Biochemist: A loop glutamine on our target, a fimbrial protein from Pseudomonadota, meets both chains of an antibody Fv.

Target: MNANPNRNFRMNVTGLEKLRYVACSSTLSISPKTVSFGAVASREAEMGKTIVERPFSITANKTCNSVYGLNARLSAVNASVSNADTLVPNDNPSVGIRLLDQQDSQRPLVFDREFVLVAPSPDQVVVKNFLAQLRWSTSQPKLGKFNAAATVDVYYK

Starting design, numbered sequentially along each chain: VH: EVKLVESGGGLVQPGGSRKLSCAASGFTFSDNRMAWVRQAPGKGPEWVAFIGLDNILKYYADTVTGRFTISRENAKNTLYLEMSSLRSEDTAMYYCAREADIDDYLRVMDYWGQGTSVTVSS VL: DVVMTQTPLSLPVSLGDQASISCRSSQSLVYSEDNNLLHWYLQKPGQSPKLLIYKASNRFSGVPDRFSGSGSGTDFTLKISRVEAEDLGVYFCSQNRRKPHTFGGGTKLEIK

Predicted structure:
Amino acid sequence: MNANPNRNFRMNVTGLEKLRYVACSSTLSISPKTVSFGAVASREAEMGKTIVERPFSITANKTCNSVYGLNARLSAVNASVSNADTLVPNDNPSVGIRLLDQQDSQRPLVFDREFVLVAPSPDQVVVKNFLAQLRWSTSQPKLGKFNAAATVDVYYK
Amino acid sequence: EVKLVESGGGLVQPGGSRKLSCAASGFTFSDNRMAWVRQAPGKGPEWVAFIGLDNILKYYADTVTGRFTISRENAKNTLYLEMSSLRSEDTAMYYCAREADIDDYLRVMDYWGQGTSVTVSS
Amino acid sequence: DVVMTQTPLSLPVSLGDQASISCRSSQSLVYSEDNNLLHWYLQKPGQSPKLLIYKASNRFSGVPDRFSGSGSGTDFTLKISRVEAEDLGVYFCSQNRRKPHTFGGGTKLEIK
């Protein structure tokens, strides 16, 4: 991973190598794998005020036509979790990152809790669209670089 | 004091193109998500397009996907809707609206402009 | 898409009457325990819609207390305790729980 001086969030996929059931398998791809928030526009900081939002997607590719789903669980990397739904970078706790399901308007994903990533479907390619939402964690922020990540563990259902 | 003023409407032939503008004032434009909503005569509003705080996050109604493009110029406090391949069913009053935070994480369209009329007719 | 159905289509009243308007959604609008992402707008003749009620029951800034909203899940009601002339127009419910955000067809509040 590049040590980017910008403000970044990266997602890693795990668990696919540790299949619970080997009759059918899936691959996941994340696009983009690293979400860059870029240069943050100067704004008055307020606790919980949104700074910027960036889309990303997770594409599930199935190896067979069986109808099954995928569940997932998010874990923080180089960050702590606040309010169950906010990733707070260890290297800059002035900000928090929430991950939102684009179809389920405004509802953040909860870390360390299993959720439905892909509902059971005969489709071999399923794309799930999300937002990474960068927010202020304080009214007196320390501006600076950060590199936070989350691991998504995948479970066949 | 929140003011949204749409312009660029008018009569256009089927298959034609139009670019609508929405000039915003009275609030920090770059802190606010924006939308276009249209309303055909005698009908309820129909959401058309959404744009986040910059030109990255965009979402469109299925009825306009591939034909309409939403964009914004934050330096000019202006929202745009580029419409192409226009059809008679696109005839409506087009409003821009501000999507404002009403709670920590919930949003609603709190202010709408006065609208600009687009008529698609032979 | 979430379909929003309003009744009645037209509601004739005398000034001072109580008015009640119904909105039903094809899917639940519950976001959290007591939060429903259902909103009400008033469109007066020749004007754009104005926000009245958000999250089913919360009055927007400057909205008189004669307006009240209630309901949860899929069934919602807007009530006006004493109709005034400035309340006449078309009322729309809307939802933003799921994309695309959708609106009801409207209820016209008019003088008998």

What surrounds that glutamine?

Structural biologist: Target Q106 lies against VH L106 and VL Y31. Elsewhere, VH D31 forms salt bridges with target R43 and K49, VH R33 with target E53, and VH D54 with target R54. All structures and binding outcomes here are predictions, with no measurements behind them.

Biochemist: What happens with VH I56→A/VH D101→Y/VL D34→N?

Structural biologist: Predicted affinity is far lower. Alanine shortens a CDR-H2 side chain resting on target R54, while neither aspartate has a steady target partner. The mutant cannot be placed reliably, so the cause is unclear.

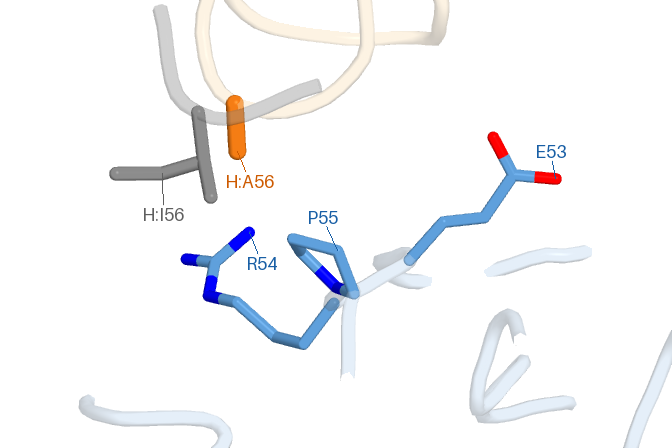
VH I56→A near target E53, R54 and P55, with the old side chain gray, the new one orange and target residues blue. Only one of the repeated predictions is pictured each time, with dashes for its possible hydrogen bonds; a bond that most other predictions lack is treated as absent in the text.

Biochemist: And VH L53→E/VL Y31→F/VL N96→D?

Structural biologist: The modelled interaction gets much weaker. In the parent sequence, VL Y31 in CDR-L1 hydrogen-bonds to the target Q106 backbone, and phenylalanine lacks its hydroxyl. The other mutations put charges at the interface margins. Any could contribute, but the mutant's pose is uncertain.

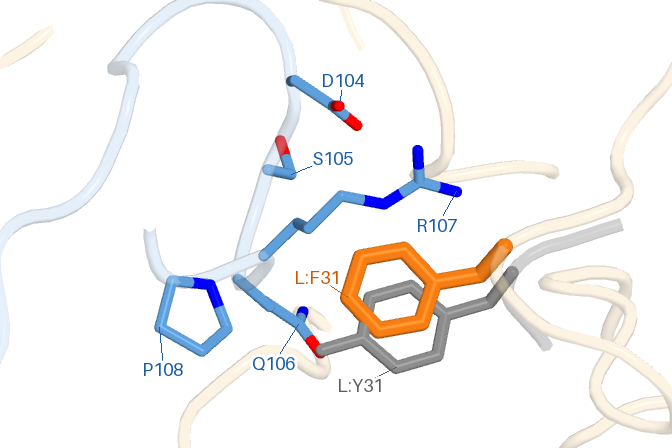
VL Y31→F, overlaid on the parent's pose, beside target Q106 and R107.

Biochemist: How about VH I56→L/VL R97→K/VL R98→K?

Structural biologist: It is far inferior by the score. In the parent's CDR-L3, VL R97 pairs with target D104, and VL R98 grazes target Q103 and D104. The lysines keep the charge and leucine stays hydrophobic, but there is no dependable structure to explain the loss.

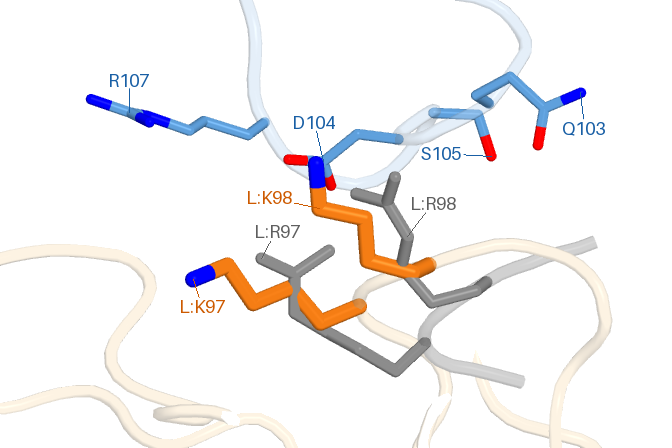
VL R97→K/VL R98→K near target Q103, D104 and R107.

Biochemist: What does VH L57→Q/VH Y105→W/VL R98→S do?

Structural biologist: Predicted binding is sharply reduced. VH L57 originally sits against target L131, and VH Y105 against target R98. Added polarity, added bulk or the lost VL charge might be responsible, though the new contacts are unresolved.

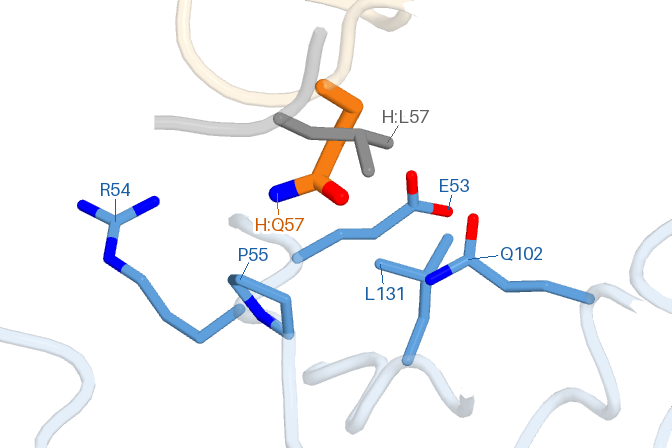
VH L57→Q near target E53, Q102 and L131.

Biochemist: And VH I56→A/VL S32→D/VL D34→N?

Structural biologist: Predicted binding is improved, and this becomes the parent sequence. VH A56 still meets target R54, VL D32 brushes target R107, perhaps offering favorable charge, and VL N34 makes no lasting contact. VL K99 also gains a backbone-to-backbone hydrogen bond with target Q103. No single mutation can take the credit.

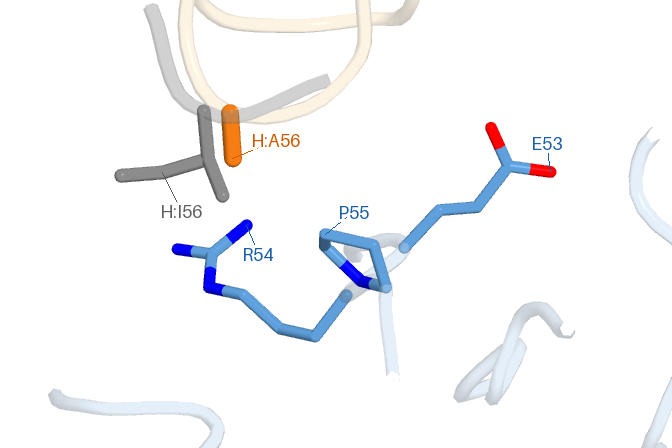
VH I56→A beside target E53, R54 and P55.

Biochemist: On that parent, what about VH L57→H?

Structural biologist: It is expected to be a much weaker binder, with no trustworthy pose. Leucine against target L131 is a hydrophobic match, which histidine, like glutamine earlier, may be too polar to replace.

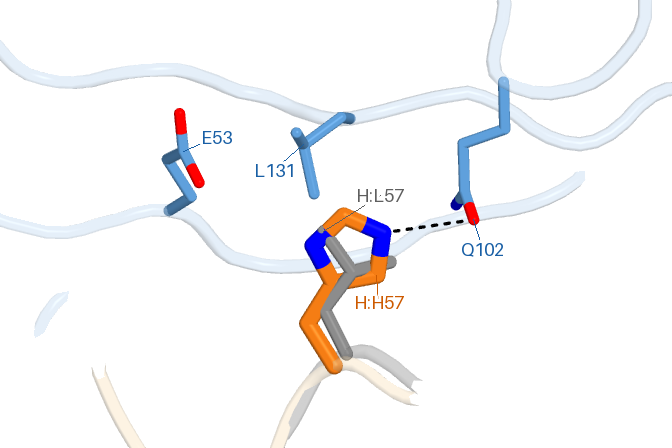
VH L57→H beside target E53, Q102 and L131.

Biochemist: And VH D101→Y alone?

Structural biologist: Predicted affinity is much lower. This CDR-H3 aspartate holds no target residue steadily and the mutant's placement is uncertain, so contacts do not explain it. The mutation may account for the first mutant's result too.

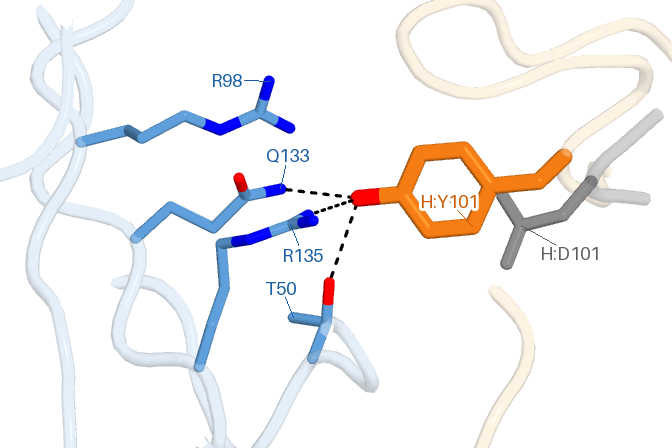
VH D101→Y near target T50, R98, Q133 and R135.

Biochemist: What about VH D31→S/VH N32→D/VH D101→Y?

Structural biologist: The modelled interaction gets far weaker. In CDR-H1, VH S31 hydrogen-bonds to the target T50 backbone but gives up the salt bridge to target K49, and VH D32 finds no partner. VH Y101 hydrogen-bonds to target Q133, while VL K99 loses its backbone bond to target Q103. The new contacts apparently fail to compensate.

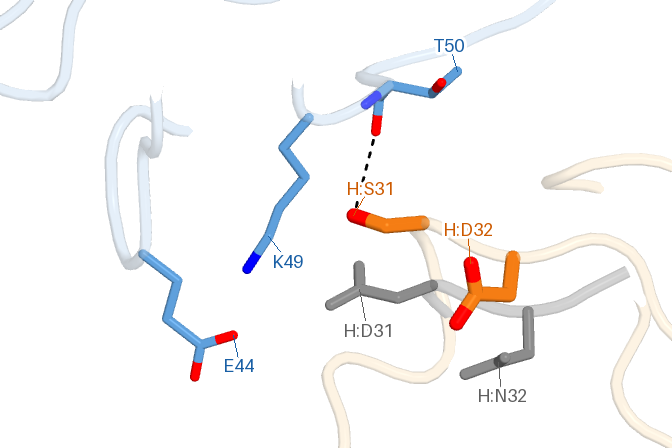
VH D31→S/VH N32→D near target E44, K49 and T50.

Biochemist: And VH D31→S/VH D101→Y/VL H101→N?

Structural biologist: By the score, it is greatly inferior. Serine removes the charge facing target K49, while VL H101 has no regular target contact to lose. Without a credible pose, the effects cannot be separated.

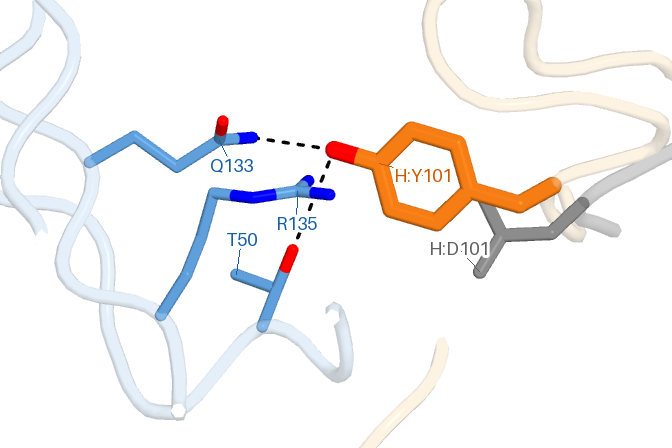
VH D101→Y beside target T50, Q133 and R135.

Biochemist: How does VH T28→M/VH D31→T/VL Y31→F fare?

Structural biologist: Predicted binding is greatly reduced. VH M28 reaches target E44, and VH T31 touches target K49 without a salt bridge. VL F31 keeps its packing but loses the hydrogen bond to target Q106, and the VL K99 backbone bond to target Q103 goes again. Packing seems a poor substitute for these polar links.

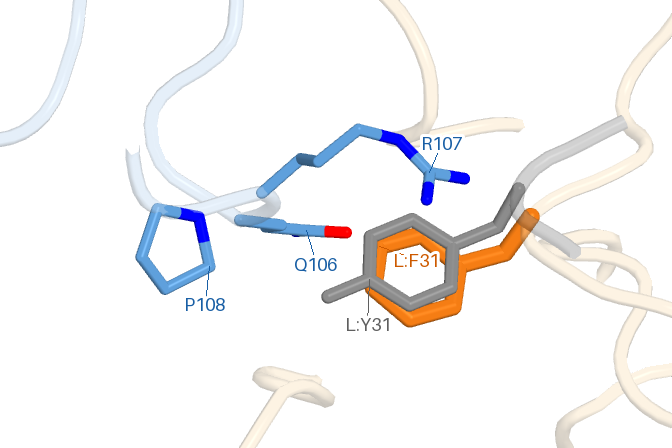
VL Y31→F beside target Q106, R107 and P108.

Biochemist: What of VH Y59→T/VL R98→W/VL K99→F?

Structural biologist: Predicted affinity is lower. VH position 59 stays peripheral, VL W98 leans on target D104, and VL F99 on target Q103. Phenylalanine keeps the backbone bond there but loses lysine's hydrogen bonds to target Q102 and S105. That may outweigh both the packing and a new salt bridge between VH R107 and target E53.

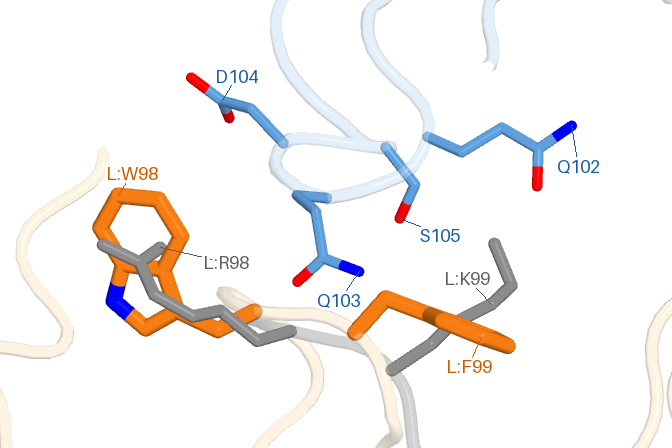
VL R98→W/VL K99→F near target Q102, Q103, D104 and S105.

Biochemist: What does VH D31→S do by itself?

Structural biologist: This mutant is expected to be a far weaker binder, and its position on the target is uncertain. The aspartate lies near the like charge of target E44, but its salt bridge to target K49 seems to matter more. That fits every mutant carrying serine or threonine here.

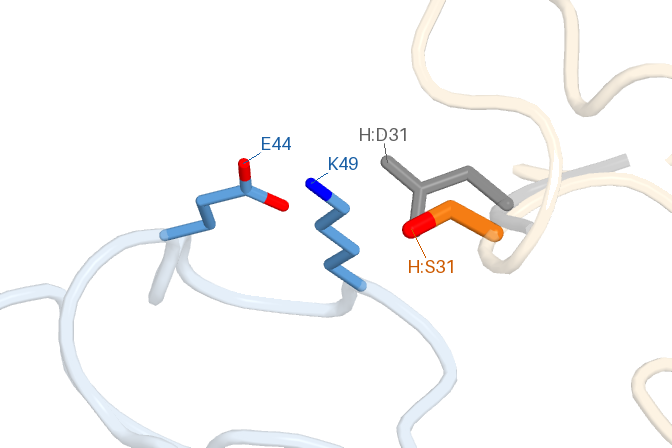
VH D31→S beside target E44 and K49.

Biochemist: And VL L37→F?

Structural biologist: The modelled interaction gets weaker. This CDR-L1 leucine only skims target Q106, whereas phenylalanine presses against it. Contacts alone do not explain the decline, though the ring may be too bulky.

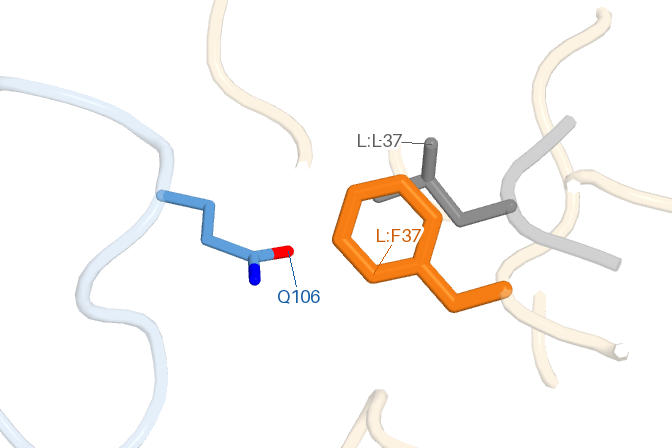
VL L37→F beside target Q106.

Biochemist: How about VL R97→K alone?

Structural biologist: Predicted affinity is far higher, and this becomes the parent sequence. Arginine forms a salt bridge with target D104 but sits close to the positive target R107. Lysine has neither interaction and only grazes target Q103 and D104. Meanwhile, VL R98 settles against those two residues, and VH L57 reaches target Q102. Relieving the repulsion may let the loop seat better. The earlier loss with this lysine may therefore reflect VH I56→L, VL R98→K or the different parent.

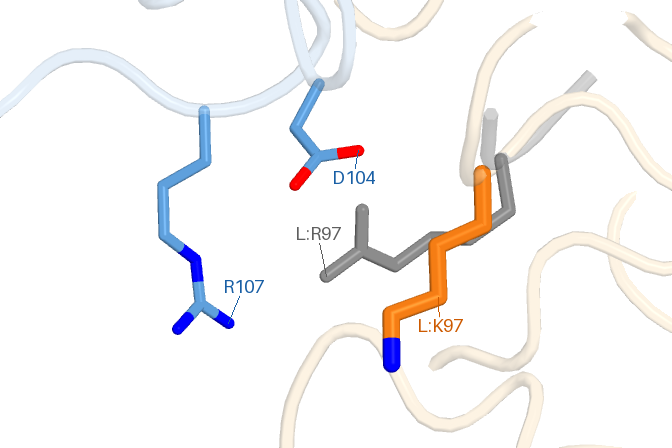
VL R97→K near target D104 and R107.

Biochemist: Which design comes out best overall?

Structural biologist: The one carrying VH I56→A/VL S32→D/VL D34→N/VL R97→K. It is expected to be a far stronger binder than the starting design, and its interface is predicted with confidence.

Final design: VH: EVKLVESGGGLVQPGGSRKLSCAASGFTFSDNRMAWVRQAPGKGPEWVAFIGLDNALKYYADTVTGRFTISRENAKNTLYLEMSSLRSEDTAMYYCAREADIDDYLRVMDYWGQGTSVTVSS VL: DVVMTQTPLSLPVSLGDQASISCRSSQSLVYDENNNLLHWYLQKPGQSPKLLIYKASNRFSGVPDRFSGSGSGTDFTLKISRVEAEDLGVYFCSQNKRKPHTFGGGTKLEIK

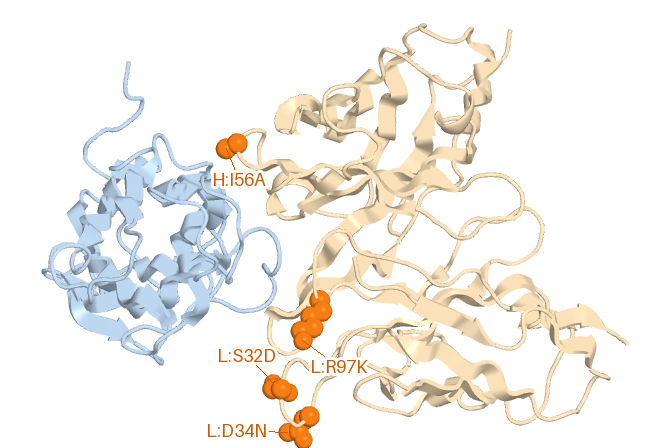
The final complex, with the target pale blue, the binder pale orange and the side chains that differ from the start as orange spheres.

Biochemist: So what does this target want from a binder?

Structural biologist: On VH, the predictions favor matched charges, with D31 facing target R43 and K49, R33 facing target E53, and D54 facing target R54, though only the first of these is probed by mutation. They also favor a hydrophobic leucine at VH 57 against target L131, while alanine suffices at VH 56.

The target loop from Q102 to R107 is held by hydrogen bonds and close packing. VL K99 bonds to target Q102, Q103 and S105, VL R98 pairs with target D104, and VL Y31, VL L37 and VH R107 gather around target Q106. At VL 97, lysine is preferred to arginine.

The predictions argue against a neutral residue at VH 31, a polar one at VH 57, tyrosine at VH 101 and phenylalanine at VL 37. Phenylalanine at VL 31 or VL 99 also looks unfavorable, though each appears only alongside other mutations.